User: The target is thiosulfate sulfurtransferase from Pseudomonadota, possibly one domain of it: MKDAVADPHIVKLDVRDVDEWIAESSSPYGKDFCPRKGRIPGSVWLEWYRMMKPTPTGQMFKSPAEILAECATVGIRRDTPVVVFCFKGARASNTFVALEEAGIRDVRLYLGSWNEWSRDPSLPIDEGLPY

The starting nanobody, numbered sequentially along its chain, is: QVQLQESGGGLVQAGGSLRLSCAGSGRTDSIVLRAWFRQAPGKEREFVSSITWEDGFTVYRDSVKGRFTIARDNAANAVYLQMNSLKPEDTAVYYCAALAYDSFRPYWGQGTQVTVSS

Here is the predicted structure of the unmutated complex.
């Protein structure tokens, strides 16, 4: 993940909820669950729910065209190298499957995610509001 | 360092049922998500179903929803795919996959053949 942060050609895709993205909460388990709040530097944001649509019998992935349209809002195309992360890997793993199914050619996972990254004080973070 | 082994494939008539199993071994405590994919002759591999390991959140391919059910057994390090109301278009090699903490890429099983005759 450190190498991806240093490479501007790799999109760092944060799929956490909005309260995590804007640094109000460090986790889905509590506002202060991790010692630091914020983002991995250079990250773009798509909440993991944007890959899916609800049905009466459960969740379904959006079509490949719909997923690519969501990705395009943050500058991701089929040939864009992407590293996906969340808090501890579950949301990112679901998003990985969605992106692979939509035809994104180079998708990687950082399953350590914010839970690992935030706990190492030597690793950089972006704090405060993302705007 | 995760090994996956599929079983339960075979030949079945249309309208029949099969249950696929995928046993995990090795460093299975790092698994975050398990999934089933399939590949028919001359086609690209396609997603069938997934389940998150900790909380059991499931997703299905539209064409199998209501007919297939994914289930997990965390204690046995296994995932299952119950396939009901099978159709000839379900004929494929079925692969199980695992997304694990220690890898950027999925672990894959060897595949099990499912053949649905009309």
């Amino acid at each position: 993940m450190k190498d991806a942060v240093a490479d501007p050609h790799i999109v760092k895709l944060d799929v956490r909820d909005v309260d995590e993205w804007i640094a109000e909460s460090s986790s889905p388990y509590g506002k202060d669950f991790c010692p630091r709040k914020g983002r991995i530097p250079g990250s773009v944001w798509l909440e993991w729910y944007r890959m899916m649509k609800p049905t009466p019998t459960g969740q379904m992935f959006k079509s490949p065209a719909e997923i690519l349209a969501e990705c395009a809002t943050v500058g991701i195309r089929r040939d864009t190298p992407v590293v996906v992360f969340c808090f501890k890997g579950a949301r990112a793993s679901n998003t990985f499957v969605a992106l692979e199914e939509a035809g994104i050619r180079d998708v990687r996972l950082y399953l350590g995610s914010w839970n690992e990254w935030s706990r190492d004080p030597s690793l950089p973070i972006d704090e405060g509001l993302p705007y | 360092q995760v090994q996956l082994q599929e079983s339960g494939g075979g030949l079945v008539q249309a309208g029949g049922s099969l249950r696929l199993s995928c046993a995990g071994s090795g460093r299975t405590d790092s698994i975050v998500l398990r999934a089933w994919f399939r590949q028919a002759p001359g086609k690209e591999r396609e997603f069938v179903s997934s389940i998150t390991w900790e909380d059991g959140f499931t997703v299905y391919r539209d064409s199998v929803k209501g007919r297939f059910t994914i289930a997990r057994d965390n204690a046995a390090n296994a995932v299952y795919l119950q396939m009901n109301s099978l159709k000839p278009e379900d004929t494929a090699v079925y692969y199980c996959a695992a997304l694990a903490y220690d890898s950027f890429r999925p672990y894959w099983g060897q595949g099990t053949q499912v053949t649905v005759s009309s």

Reply: Nothing here has been made or tested, so all structures and binding effects are predictions.

User: In the first round, what happens with glycine in place of the binder's Leu99 and aspartate in place of Pro106?

Reply: Predicted binding is reduced. Both CDR3 residues originally touch the target's Phe96, and Leu99 also reaches Ser93 and Leu109. The variant cannot be placed reliably. Losing nonpolar surface may be the cause, but the mutations cannot be judged separately. The starting design remains the parent.

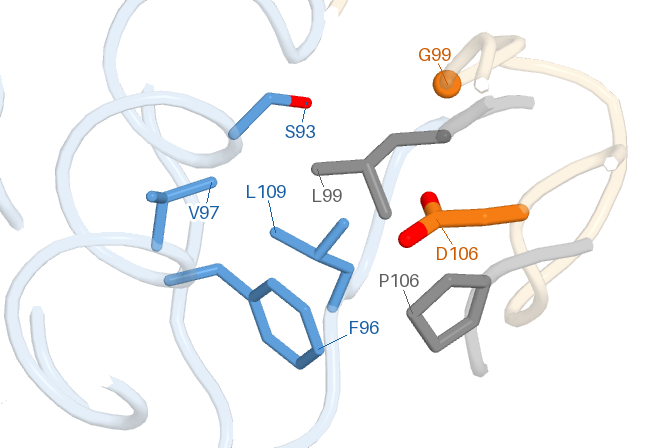
Gly99 and Asp106 near the target's Phe96 and Leu109, with old side chains gray, new ones orange and target residues blue. In every panel, a dashed line is a polar contact in that particular model; only those that persist from model to model count as bonds in the text.

User: What about isoleucine in place of both Val59 and Ser103?

Reply: The pair ranks worse and is dropped. Val59, in CDR2, rests against the target's Met60 and Phe61, while Ser103, in CDR3, has no lasting contact. With no dependable model of the complex, the contacts cannot explain the loss.

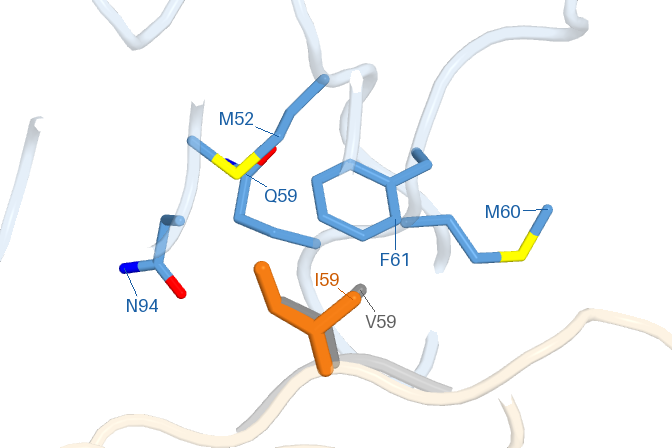
Isoleucine in place of Val59, near the target's Met60 and Phe61.

User: And aspartate in place of Leu33, with glycine in place of Arg105?

Reply: This is inferior by the score, so the parent stays. Leu33, in CDR1, lies against the target's Ser93 and Asn94, and Arg105, in CDR3, hydrogen-bonds to the backbone of its Val107. The variant's position is uncertain. Burying a negative charge or losing that bond could each be costly.

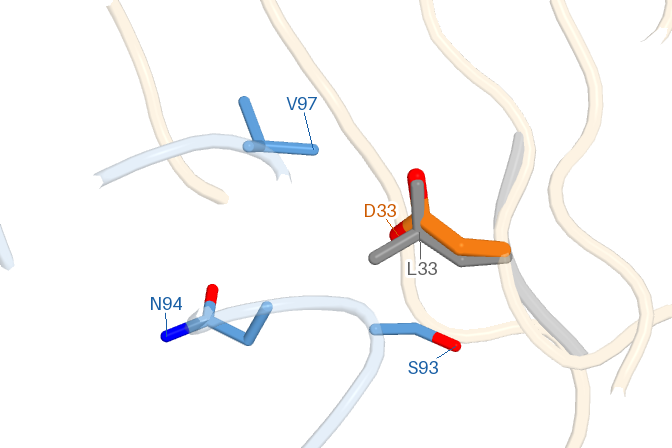
Aspartate in place of Leu33, overlaid on the parent's pose beside the target's Ser93 and Asn94.

User: How does asparagine in place of Ser50 fare?

Reply: Predicted binding is greatly improved, making this the parent. In CDR2, serine only grazes the target's Asn94, whereas the longer asparagine hydrogen-bonds to it, which plausibly drives the gain. The binder's Tyr60 also forms a backbone bond with the target's Gln59, though CDR3 loses some packing.

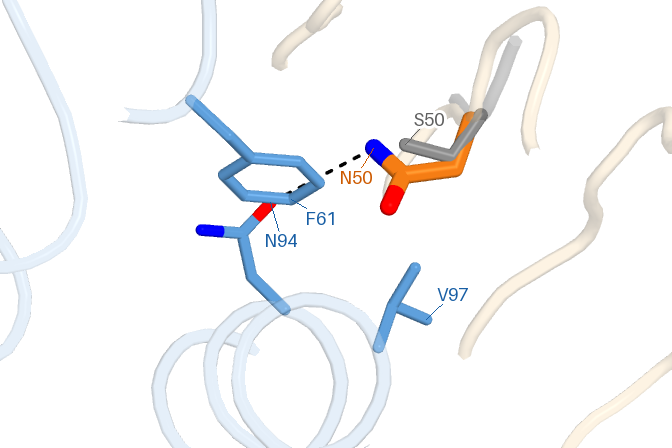
Asparagine in place of Ser50, with the target's Phe61, Asn94 and Val97.

User: What comes of tyrosine in place of Leu99 and isoleucine in place of Tyr101?

Reply: The design ranks better, and both mutations carry forward. Tyr99 keeps the target's Ser93 and Phe96 and trades Leu109 for Val97, so its broad ring may suit this helix face. Ile101, also in CDR3, still touches the target's Leu111 but gives up a hydrogen bond to the Lys88 backbone. This round cannot divide the credit.

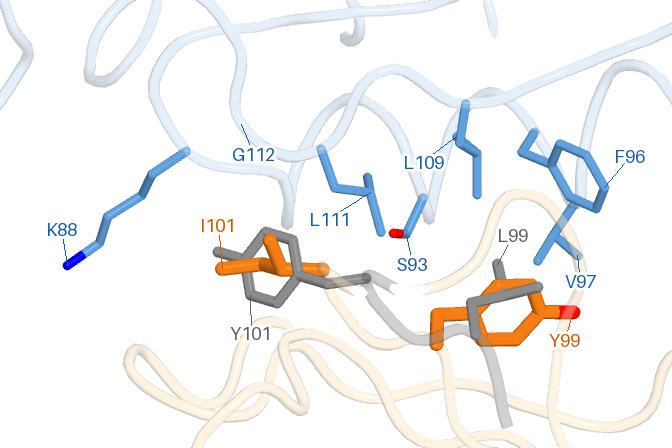
Tyr99 and Ile101 with the target's Phe96, Val97 and Leu111.

User: What does arginine in place of Leu33 do?

Reply: It reduces predicted binding and is not kept. Arginine preserves leucine's contacts with the target's Ser93 and Asn94 and adds hydrogen bonds to Ser93 and the Ala90 backbone. However, the binder's Val32 and Thr52 lose touch with Ala90, and its Arg105 gains a mix of favorable and repulsive interactions. The contacts give no clear cause.

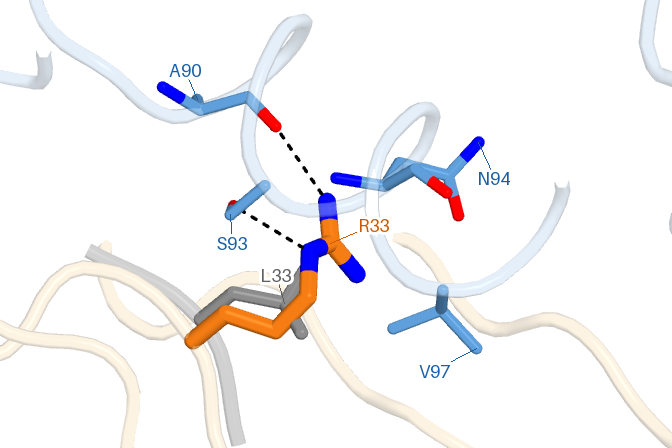
Arginine in place of Leu33, with the target's Ala90, Ser93 and Asn94.

User: And serine back in place of Asn50?

Reply: That ranks far worse, so the parent keeps asparagine. The hydrogen bond to the target's Asn94 dwindles to a glancing contact, suggesting that the bond matters in this setting.

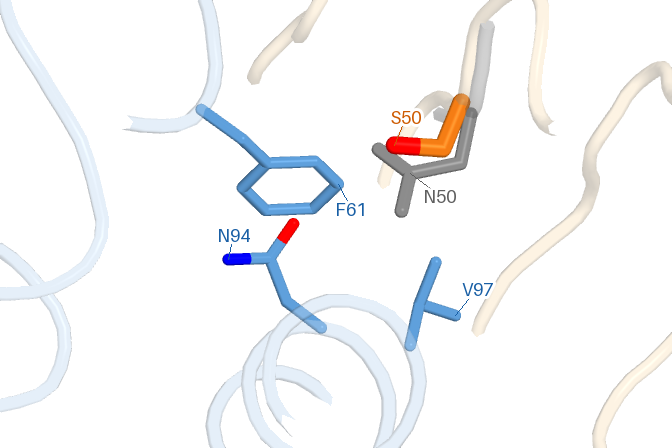
Serine in place of Asn50, near the target's Asn94.

User: What if arginine in place of Leu33 comes together with serine in place of Asn50?

Reply: The combination is superior by the score and becomes the parent, although each mutation loses alone. Arg33 again hydrogen-bonds to the target's Ser93 and Ala90 backbone, while Ser50 gives up the bond to Asn94. Both positions face Asn94, so arginine and asparagine may compete for space, with the smaller serine leaving arginine room.

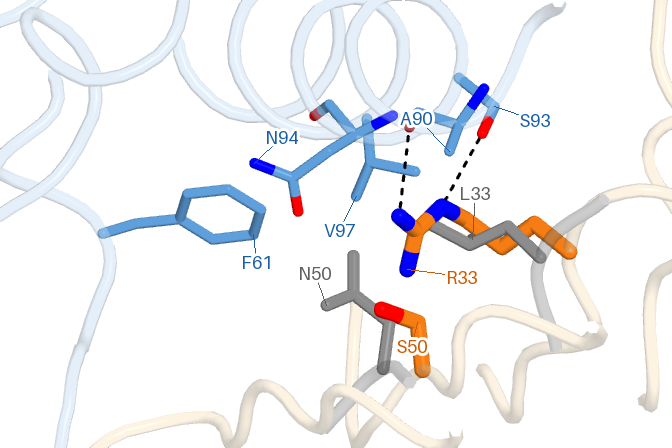
Arg33 and Ser50 with the target's Ala90, Ser93 and Asn94.

User: How about tryptophan in place of Thr52 and tyrosine in place of Val59?

Reply: Predicted binding is sharply reduced, and neither stays. In the parent's CDR2, Thr52 just brushes the target's Ala90, and Val59 touches its Met52 and Phe61. The variant finds no reliable placement, perhaps because one or both rings are too bulky.

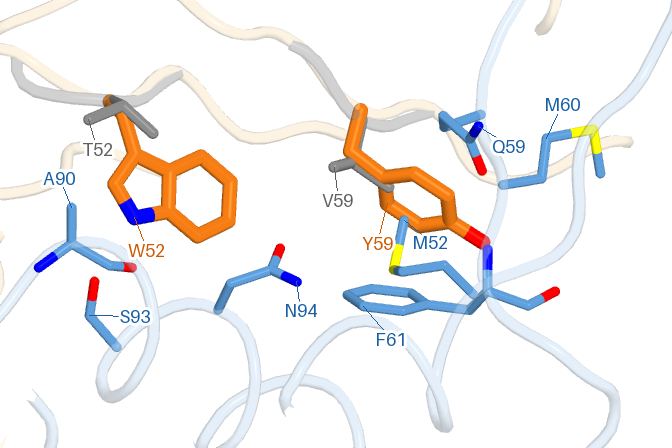
Trp52 and Tyr59 overlaid on the parent's pose, with the target's Met52, Phe61 and Ala90.

User: What happens with tyrosine back in place of Ile101?

Reply: It ranks far worse, so isoleucine stays. Both touch the target's Leu111, and tyrosine adds Gly112 and a hydrogen bond to the Lys88 backbone. Those extra contacts do not explain the drop, but this single mutation shows that isoleucine is favored here.

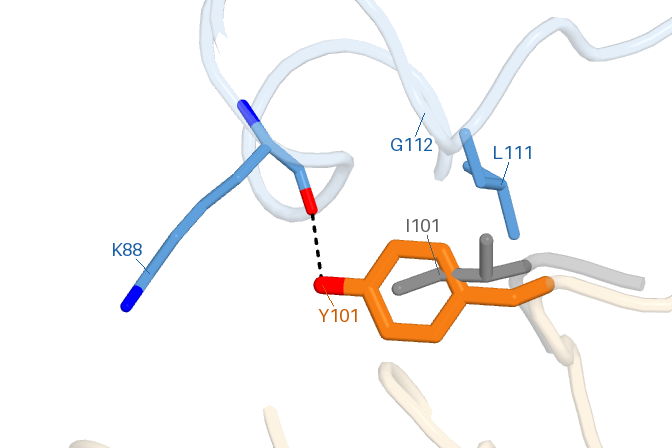
Tyrosine in place of Ile101, with the target's Lys88, Leu111 and Gly112.

User: And valine in place of Tyr99?

Reply: Valine is far inferior by the score and is rejected. Tyrosine spans the target's Ser93, Phe96 and Val97, while valine reaches only Ser93. The binder's Phe104 also loses its backbone bond to the target's Leu109. Valine seems too short to cover the helix.

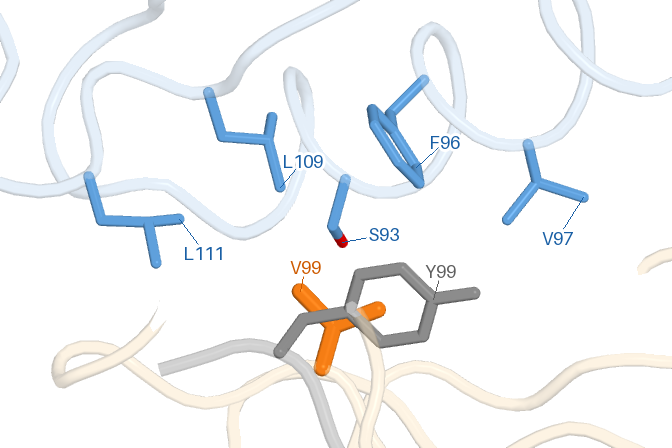
Valine in place of Tyr99, with the target's Ser93, Phe96 and Val97.

User: What about leucine in place of Arg33, with proline in place of Tyr99?

Reply: Predicted binding is much reduced, leaving the parent as it is. Leu33 still meets the target's Ser93 and Asn94 but cannot make arginine's hydrogen bonds. Pro99 abandons the target's helix and touches only Leu109, and the binder's Phe104 and Arg105 lose their bonds to the target backbone. Either mutation could contribute.

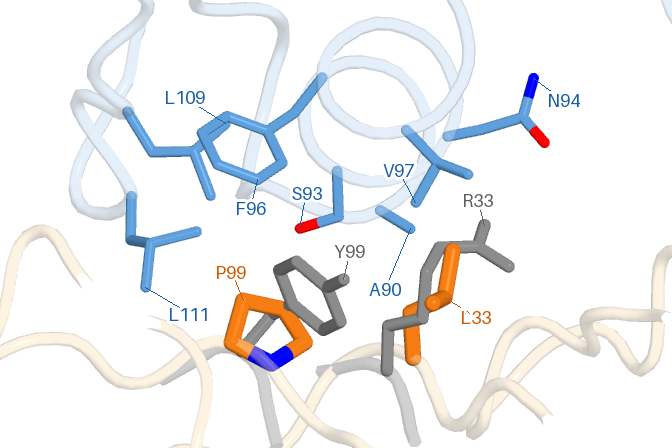
Leu33 and Pro99 with the target's Ser93, Phe96 and Leu109.

User: And leucine in place of both Arg33 and Tyr99?

Reply: This ranks far worse too and is discarded. Arginine's hydrogen bonds disappear again. Leu99 retains the target's Ser93 and Phe96 but swaps Val97 for Leu109. Nonpolar contact alone apparently cannot match the parent, though each position's share is unknown.

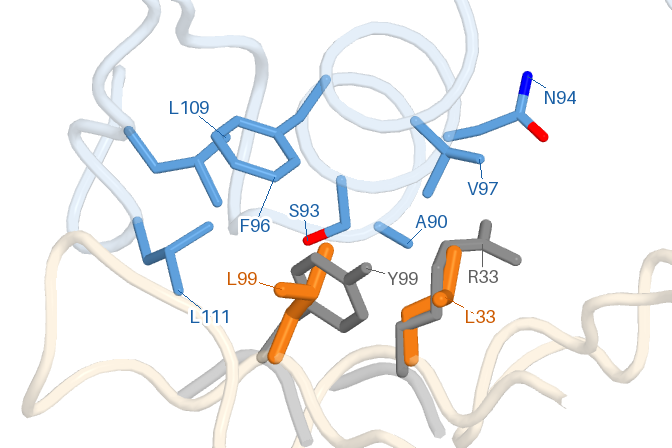
Leu33 and Leu99 with the target's Ser93, Phe96, Val97 and Leu109.

User: What does isoleucine in place of Val59 do on its own?

Reply: Predicted binding is improved, and this is the new parent. Valine touches the target's Met52 and Phe61, and isoleucine adds Gln59 and Met60. One extra carbon seems to fill the space against these strands. The second round's loss may therefore reflect isoleucine in place of Ser103, although the parent also differs.

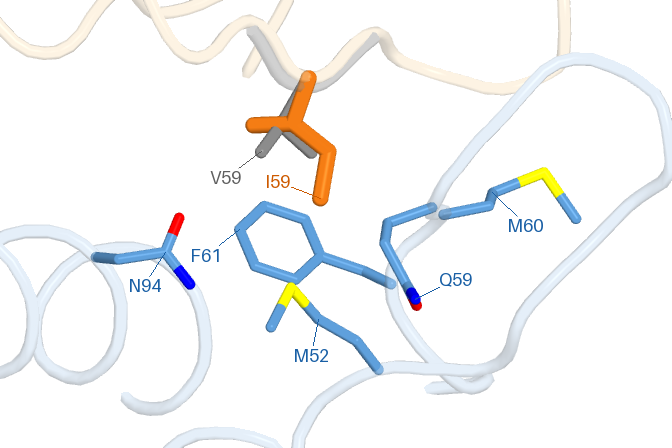
Isoleucine in place of Val59, with the target's Met52, Gln59, Met60 and Phe61.

User: How does leucine in place of Phe57 fare?

Reply: It is far inferior by the score, so phenylalanine stays. This CDR2 ring nestles against the target's Trp48, Met52 and Gln59, whereas leucine holds no consistent contact. The binder's Ile59 also loses the target's Gln59 and Met60. The large, flat ring probably supports the whole patch.

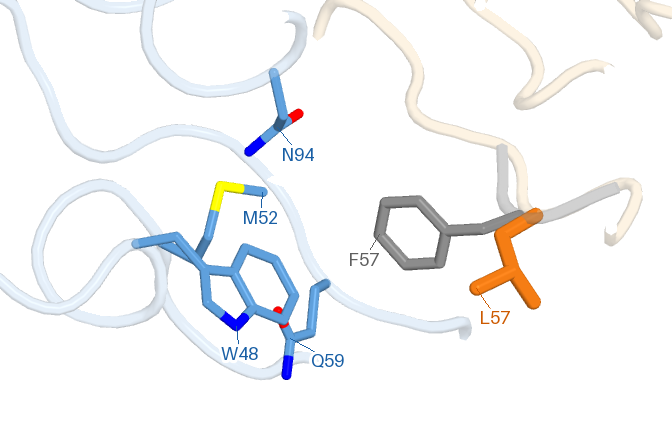
Leucine in place of Phe57, with the target's Trp48, Met52 and Gln59.

User: What about valine in place of Ile59, with serine in place of Arg105?

Reply: The pair ranks much worse and is not adopted. Val59 loses the target's Met52, and Ser105 loses the bond to the Val107 backbone, probably for lack of reach. The binder's Lys65 also stops hydrogen-bonding to the target's Thr55 and Thr57. Valine undoes an earlier gain, so serine's own cost is unclear.

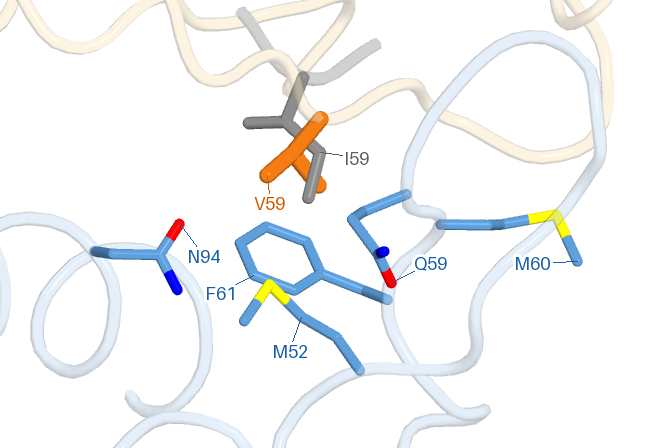
Valine in place of Ile59, with the target's Met52, Gln59, Met60 and Phe61.

User: And isoleucine in place of Tyr99?

Reply: Predicted binding is heavily reduced, so tyrosine stays. No trustworthy placement emerges, leaving nothing to compare with the ring's contacts to the target's Ser93, Phe96 and Val97. As with valine, a branched aliphatic side chain seems a poor substitute.

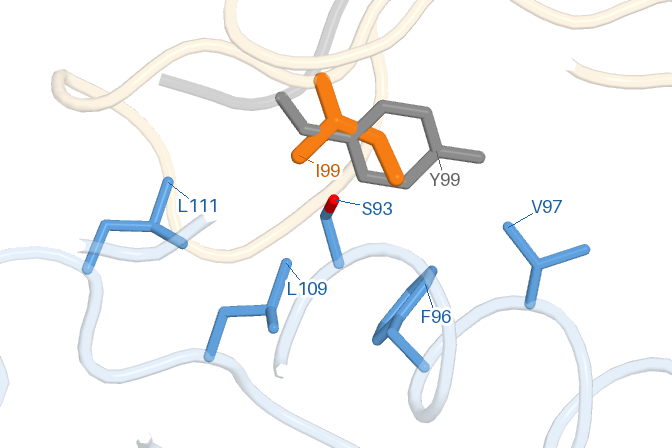
Isoleucine in place of Tyr99, with the target's Ser93, Phe96 and Val97.

User: What happens with methionine in place of Ile101?

Reply: Predicted binding is essentially unchanged, and the parent keeps isoleucine. Both side chains lean on the target's Leu111, suggesting that either medium-sized nonpolar shape fits.

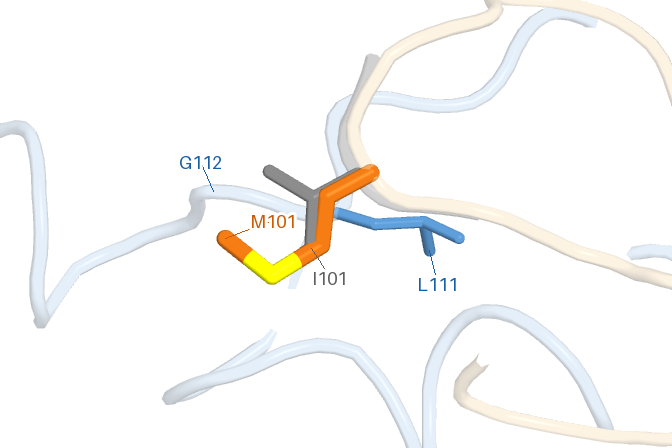
Methionine in place of Ile101, with the target's Leu111 and Gly112.

User: Which design is best overall?

Reply: The one from round fourteen, which ranks far better than the start and has a confidently predicted interface. It carries arginine in place of Leu33, isoleucine in place of Val59, tyrosine in place of Leu99 and isoleucine in place of Tyr101.

Its sequence is: QVQLQESGGGLVQAGGSLRLSCAGSGRTDSIVRRAWFRQAPGKEREFVSSITWEDGFTIYRDSVKGRFTIARDNAANAVYLQMNSLKPEDTAVYYCAAYAIDSFRPYWGQGTQVTVSS

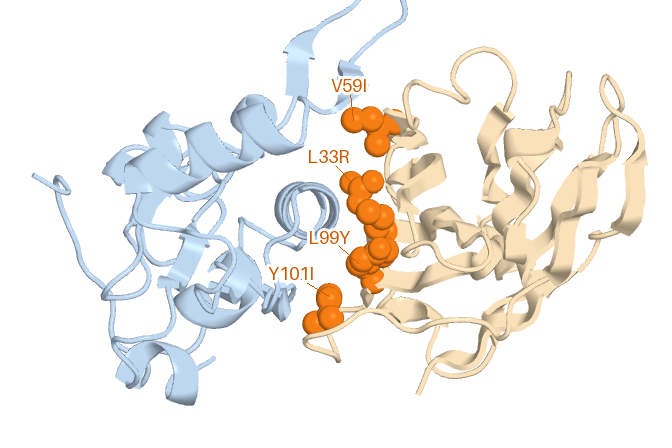
The final complex, with the target pale blue, the binder pale orange and side chains that differ from the start as orange spheres.

User: What does this target want from a binder?

Reply: The predictions favor aromatic rings at two binder positions: Tyr99 across the target's Ser93, Phe96 and Val97, and Phe57 against its Trp48, Met52 and Gln59. They favor medium-sized nonpolar side chains at two others: Ile59 against the target's Met52 and Gln59 to Phe61, and isoleucine or methionine at 101 against its Leu111.

Near the target's Ser93 and Asn94, they favor hydrogen bonding from one of two binder positions, with Arg33 beside a small Ser50 ranking above Leu33 beside Asn50.

The final model also retains the binder's Phe47 against the target's Phe61, Val97 and Glu101, and a salt bridge from the binder's Glu54 to the target's Lys88, though neither position is varied. Binder Arg105 keeps its bond to the target's Val107 backbone, but is never mutated alone.

The predictions disfavor shrinking the binder's rings at 57 or 99, placing tyrosine at 101, and combining Arg33 with Asn50. Large rings at 52 and 59 together also fare poorly. Extra hydrogen bonds do not guarantee better predicted binding, so each mutation needs judging alongside its neighbors.